Mutations in a minibinder against a Centaurea solstitialis protein

The target was the retrotransposon Copia-like N-terminal domain-containing protein of Centaurea solstitialis, possibly represented here by a single domain.

Target sequence: MADQNPPTINQKLYGITNIKAYVPLTLDLNELNYDAWRELFKTHCTGFGVAGHLDGSLNPTDNNDTEWHKLDSLVKMWIYGTITQSLLTMILKKGATAQSVWKSLE

Starting minibinder sequence: NDDGGESAAERAERLKFFREDIKEAADFYRLIKKYEESGEISKEEAEFNLDDVYNFLELVTEFYLNQ

This is the structural model for those sequences.
Amino acid sequence: MADQNPPTINQKLYGITNIKAYVPLTLDLNELNYDAWRELFKTHCTGFGVAGHLDGSLNPTDNNDTEWHKLDSLVKMWIYGTITQSLLTMILKKGATAQSVWKSLE
Amino acid sequence: NDDGGESAAERAERLKFFREDIKEAADFYRLIKKYEESGEISKEEAEFNLDDVYNFLELVTEFYLNQ
């Protein structure tokens, strides 16, 4: 419940390379694999406590919540690392948050 | 052999993942600049996405080097 001792980011945060072990798909509209990719990606985010960045239920606590912004960027980079490059132009235009990118891929 | 900590093989694999994450960030940076230069995204859109690259680099550097 309380964040009394959070080295959890160091233990539970993985870069793009590690997410591919949990999401062994690349989102590709030509392969019709969105449902599978979405469920695996959501499960990964739930396991690391950042699924609220996808649905908008986690928000920065104040104007200088740099930890929230770093985690939001991590989720965006996880999306980047698990989609095809043909989708990148779309995500680059959709906004500054993981939620806005997530909604755009629906 | 480092019995009290991380083995040499474990360190090499950890640094391999770090290098791969740096490469992914660099590739994304280059794509952002490419699309900005072509006009497909605005300078403001490029800045938003570059902030993600910088935040990602900070997190993975902290994860891999702050041991």

All structures and effects on binding described here came from computation, and none was measured.

1. The starting design served as the first template, the best design so far, and received D52W and L59Y in its second helix. Binder D52 had lain against target S73 and K76, hydrogen bonding to the serine and forming a salt bridge with the lysine, while binder L59 rested on target K70. The pair was predicted to diminish binding greatly. No reliable complex emerged, perhaps because tryptophan cannot replace the charge pairing of aspartate, although the tyrosine may also have contributed.

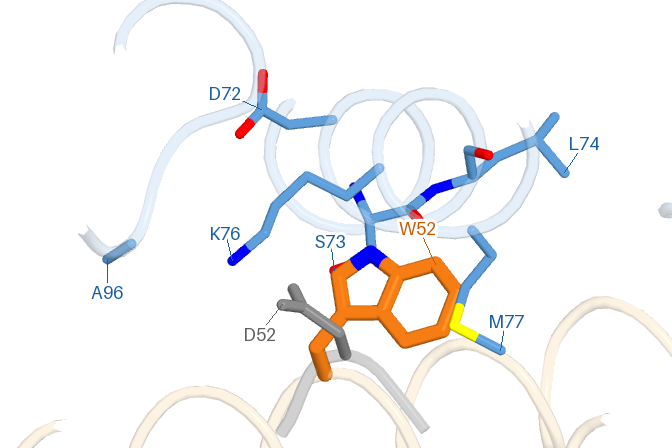
D52W laid onto the earlier pose near target S73, K76 and M77, with the old side chain gray, the new one orange and target residues blue. Here and below, any dashes link polar atoms that lie close in one sampled model; a bond that most other predictions lack is treated as absent in the text.

2. The same binder positions, facing target S73, K76 and K70, were next mutated to give D52F and L59K. Predicted binding fell sharply, and the placement of the binder was uncertain. Phenylalanine offers no polar group to the serine or lysine, and the new K59 may have been repelled by target K70.

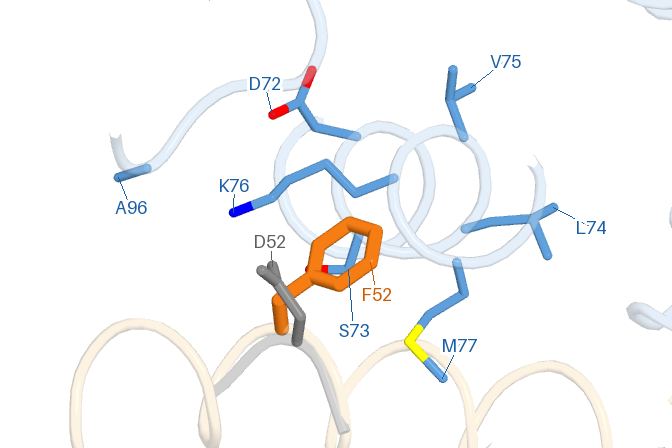
D52F superimposed on the earlier pose, with target S73, K76 and M77.

3. N49M replaced an asparagine in the binder's second helix that touched target L92 and hydrogen bonded to its backbone. This mutation alone was predicted to diminish binding. Methionine still reached L92 but could not make the hydrogen bond, which suggested that a nonpolar contact was an inadequate substitute in this template.

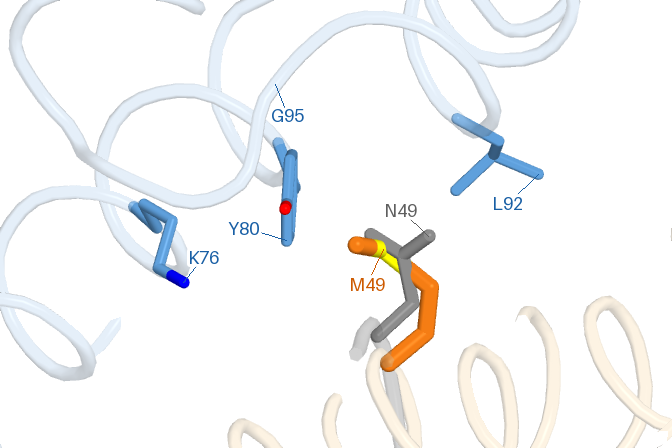
N49M beside target K76, Y80, L92 and G95.

4. D52G removed the binder side chain that engaged target S73 and K76, and F63R replaced a second-helix residue that only grazed target N10 and L13. Together they were predicted to diminish binding severely, leaving no dependable pose. Because glycine is tiny, crowding could not be a general explanation for the results at position 52. Loss of the carboxylate was a likelier common cause, though glycine can also destabilize a helix and F63R was not tested separately.

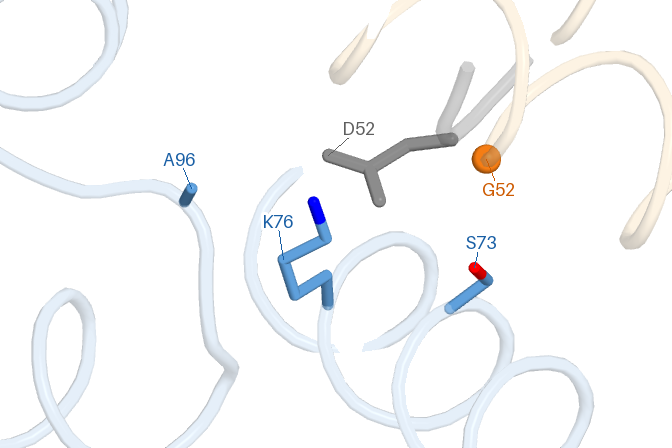
D52G with target S73, K76 and A96.

5. This step combined L31F, at a first-helix position in marginal contact with target Q85 and L88, and E45P, at a second-helix position lying against target K93. A large loss of binding was predicted, and the complex could not be modelled with confidence. Proline lacks the amide hydrogen used in helical bonding and may have distorted the binder, but the bulkier F31 could have shared responsibility.

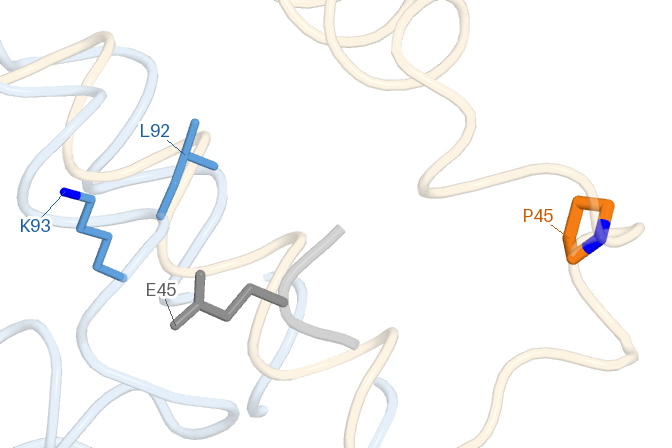
E45P laid onto the earlier pose next to target L92 and K93.

6. F56H and E62A both altered the binder's second helix. F56 had nestled against target I16, L74 and M77, whereas E62 scarcely reached target K70. The combination was predicted to diminish binding drastically and gave no trustworthy pose. A polar imidazole probably suited this hydrophobic patch poorly, making F56H the more plausible cause.

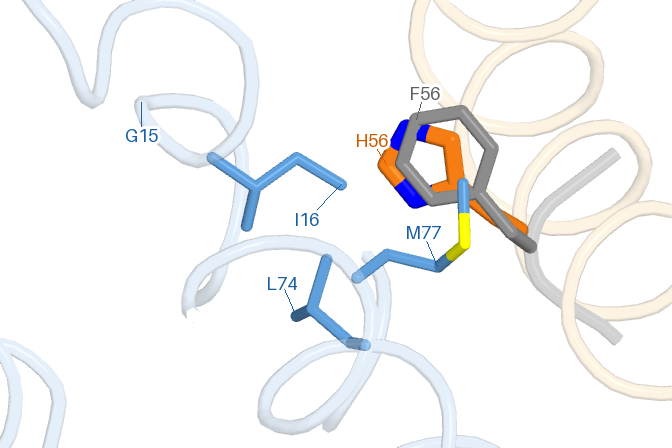
F56H among target G15, I16, L74 and M77.

7. E20H replaced a first-helix glutamate that hydrogen bonded to target T17, and V60N changed a second-helix residue with no persistent target contact. The model indicated diminished binding. Binder H20 lay against target N18 without the bond to T17, and N60 remained unengaged. Either the lost bond or asparagine's weak preference for helices could have accounted for this.

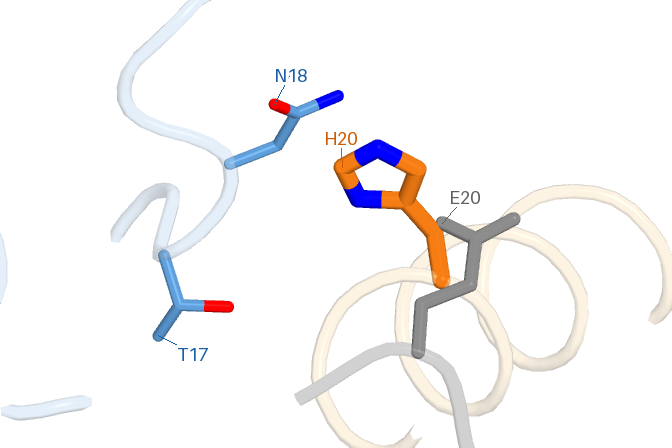
E20H near target T17 and N18.

8. E24F was introduced alone in the binder's first helix, where the glutamate had touched target I16. It was predicted to boost binding, and the variant became the template. Phenylalanine kept the I16 contact and extended to target M77 and G81, while binder L31 settled against target Q85. The ring probably covered a nonpolar surface that a charged side chain had matched poorly, with the absence of a side chain at G81 leaving it room.

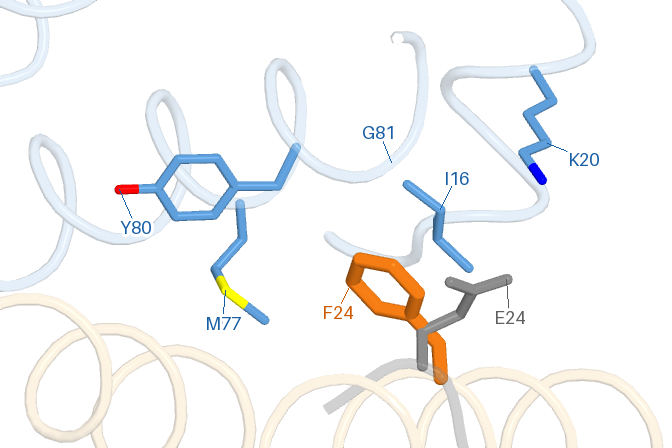
E24F with target I16, M77, Y80 and G81.

9. L31F was then paired with D52I. In the new template, binder L31 touched target Q85, and binder D52 had added contact with target M77 and a hydrogen bond to Y80 to its interactions with S73 and K76. The two mutations were predicted to diminish binding. F31 spread across target Q85, L88, T89 and L92, but binder Y35 lost its hold on Q85 and L92. I52 still touched S73, K76 and M77 without hydrogen bonds or a salt bridge, so the added nonpolar contact apparently failed to repay these losses.

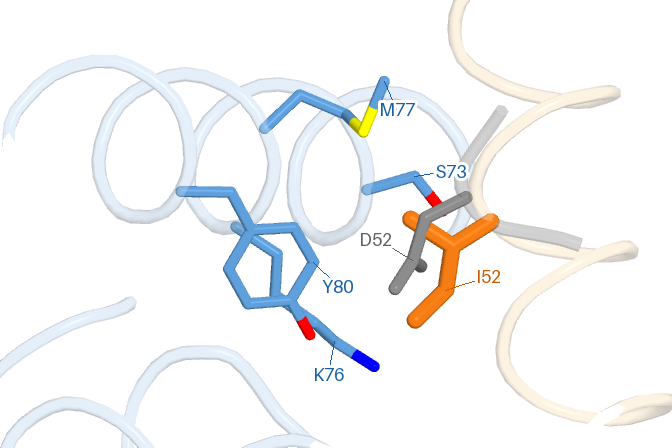
D52I facing target S73, K76, M77 and Y80.

10. D21S and N55S shortened a polar side chain in each binder helix. D21 had touched target G15 and hydrogen bonded to the I16 backbone, while N55 lay against target K70 and S73 and bonded to the latter. Computed binding was diminished. Both serines made only glancing contact, suggesting that a hydroxyl group was too short to preserve the original bonds.

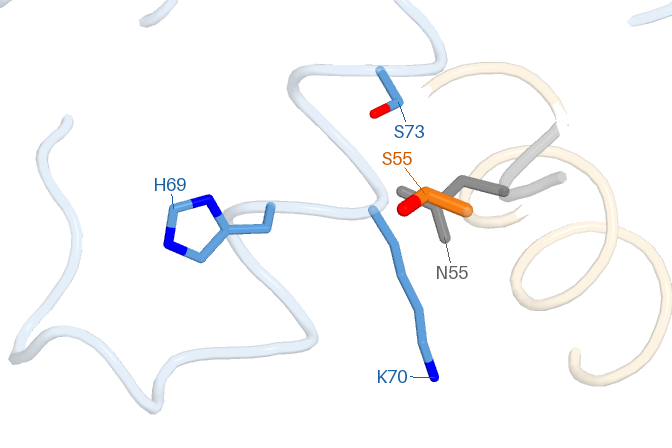
N55S alongside target H69, K70 and S73.

11. E40D altered the loop between the binder's helices, where the backbone of E40 hydrogen bonded to target K93. It was accompanied by D52W, at the aspartate that bonded to target S73, K76 and Y80. The pair was predicted to diminish binding greatly, and no credible pose was found. Since E40D preserved the charge and the backbone groups, removal of D52 was again the likelier cause.

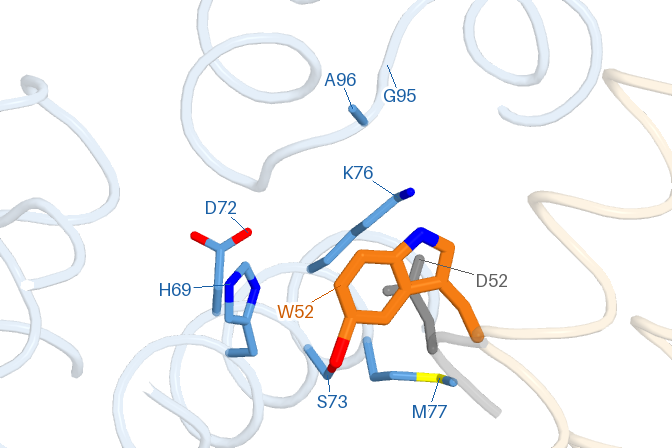
D52W with target S73, K76, M77 and A96.

12. Y35S replaced a first-helix tyrosine that hydrogen bonded to target Q85 and covered T89 and L92, while V60R replaced a valine that brushed target G15. The prediction was for diminished binding. In a shifted pose, binder R60 bonded to the backbone of target Y14, but S35 hardly reached L92 and binder D21 lost its bond to the I16 backbone. The new interaction seemed insufficient to offset those given up.

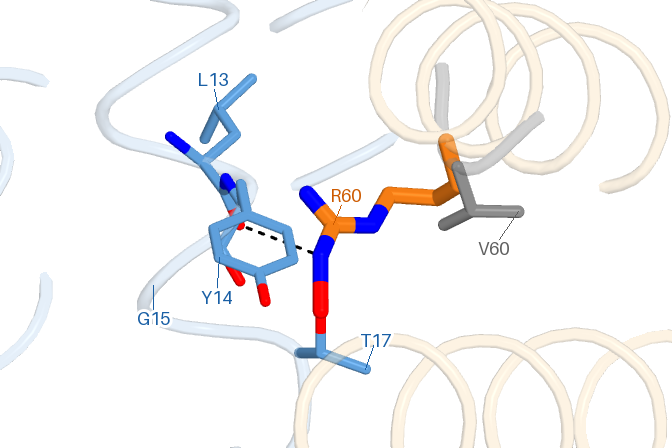
V60R near target L13, Y14, G15 and T17.

13. L59I exchanged a second-helix leucine, then resting on target K70 and L74, for its isomer. Predicted binding was essentially unchanged, and the template was retained. Isoleucine kept only the K70 contact, which implied that reaching L74 from this position mattered little.

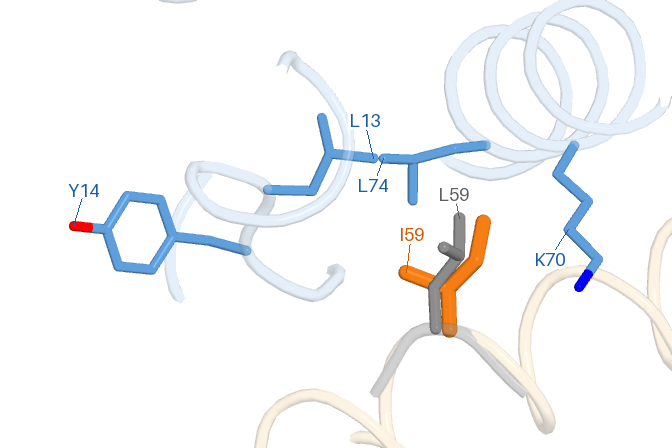
L59I beside target K70 and L74.

14. D21T and F28Y both fell in the binder's first helix. D21 had engaged target G15 and the I16 backbone, and F28 sat among target M77, Y80, L88 and L92. This combination was predicted to diminish binding. T21 touched target T17 without a hydrogen bond, and Y28 lost contact with L92. The added hydroxyl may have been unwelcome in a hydrophobic site, but its effect could not be separated from that of losing the aspartate.

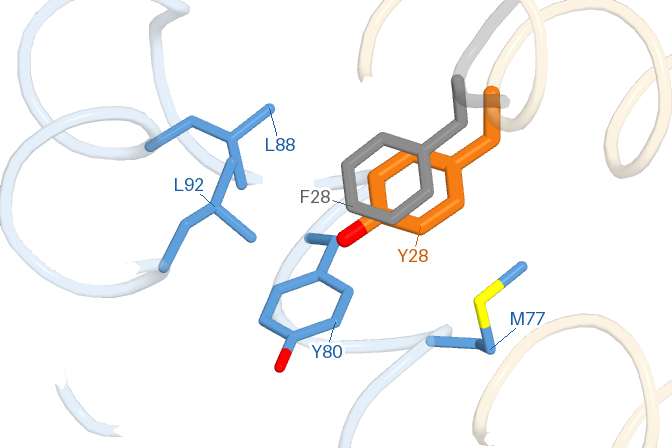
F28Y surrounded by target M77, Y80, L88 and L92.

15. Y35L and F48S removed an aromatic ring from each binder helix. Y35 had engaged target Q85, T89 and L92, and binder F48 had lain over target G95 and A96. A boost in binding was predicted, and both mutations passed into the template. L35 retained contact with T89, S48 hydrogen bonded to the G95 backbone, and binder L31 reached target L88. Leucine may have supplied nonpolar bulk that serine had lacked at position 35, though the gain could not be assigned to either mutation.

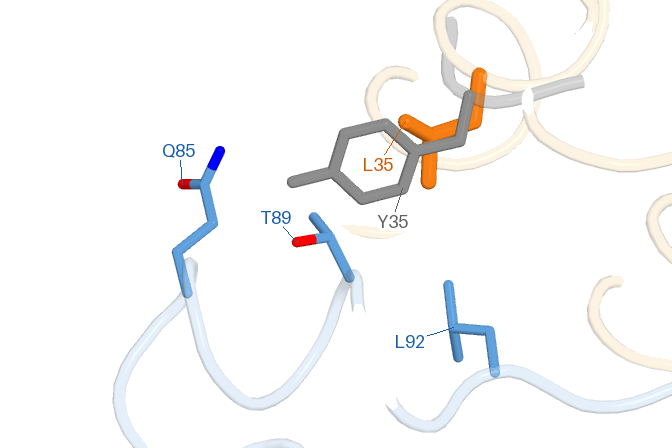
Y35L with target Q85, T89 and L92.

16. D2S, in the binder's N-terminal loop, was combined with E62K in its second helix. Neither original residue had a lasting target contact. The pair was predicted to boost binding and was carried forward. The new residues also stayed clear of the target, but the pose shifted, moving binder F17 from target T17 onto I16, N18 and A21, and binder E20 lost its bond to T17. The contacts did not explain how these mutations produced the gain.

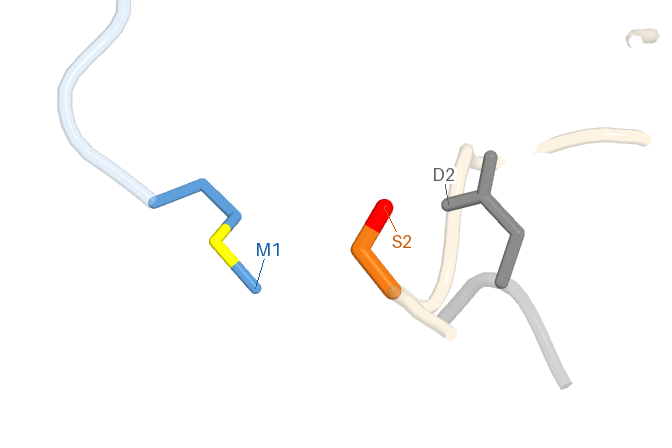
D2S with target M1, shown with the old binder laid onto the new pose.

17. G4S changed an unengaged residue in the binder's N-terminal loop, and D21T replaced the aspartate that now hydrogen bonded to target T17 and N18. They were predicted to diminish binding sharply. S4 made no stable contact, T21 merely skimmed T17, and binder F17 lost target I16 and A21. As in the earlier substitutions of D21, a short hydroxyl side chain appeared unable to stand in for the carboxylate.

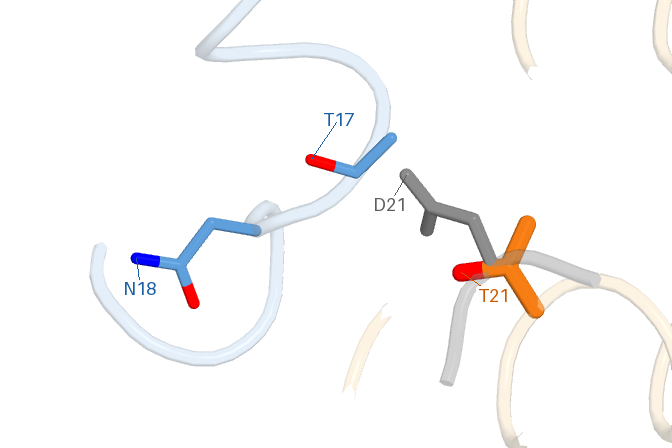
D21T next to target T17 and N18.

18. E6L altered an N-terminal loop residue with no regular target contact, and S48D replaced the binder serine that touched target K94 and bonded to the G95 backbone. Together they were predicted to boost binding, and both were kept. L6 lay against target Y14, whereas D48 had no steady partner and binder K62 came near the like charge of target K70. Leucine covering the tyrosine ring was a plausible source of the gain, although a longer-range attraction between D48 and the target's lysines was also possible.

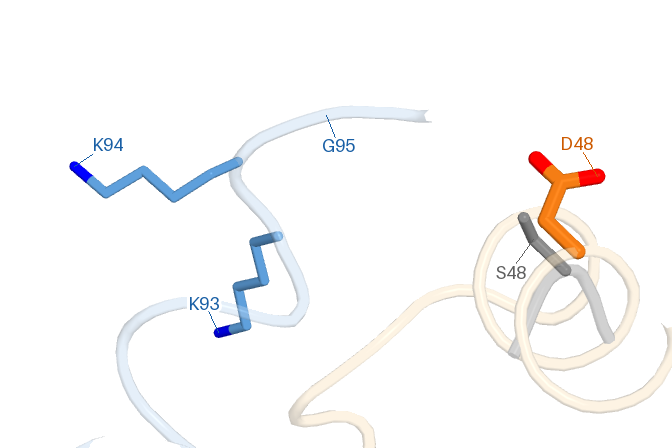
S48D near target K93, K94 and G95.

The design from step 18 was the best overall. It differed from the start by D2S, E6L, E24F, Y35L, F48D and E62K, had a confidently modelled interface, and was predicted to bind far better.

Final minibinder sequence: NSDGGLSAAERAERLKFFREDIKFAADFYRLIKKLEESGEISKEEAEDNLDDVYNFLELVTKFYLNQ

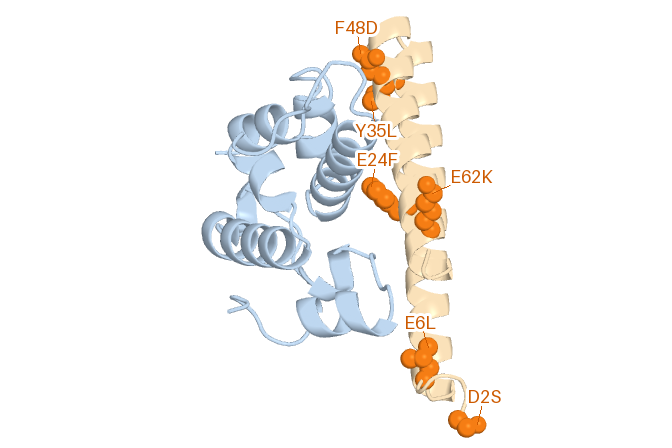
The final complex, with the target pale blue, the binder pale orange and side chains that differ from the start as orange spheres.

The predictions favored a binder with a hydrophobic center flanked by polar anchors. Phenylalanines at binder positions 24, 28 and 56 covered the target surface formed by L74, M77, Y80, G81, L88 and L92, and E24F was the only gain traced to a single mutation. Aspartate was favored at binder position 52, facing target S73 and K76, and at position 21, facing T17 and N18. Every variant lacking either fared worse, although each carried a second mutation. Asparagine suited position 55, bonding to target S73, and was preferred to methionine at 49.

Toward the edges, the best design placed binder leucines 6, 31 and 35 against target Y14, L88 and T89, respectively, and binder F17 against target I16 and A21. Position 59 accepted leucine or isoleucine, and position 48 did not need an aromatic ring. With the caution due to paired mutations, the predictions argued against replacing either anchoring aspartate, adding polar groups at 28 or 56, enlarging 31 to phenylalanine, shortening 35 or 55 to serine, or placing proline in the second helix.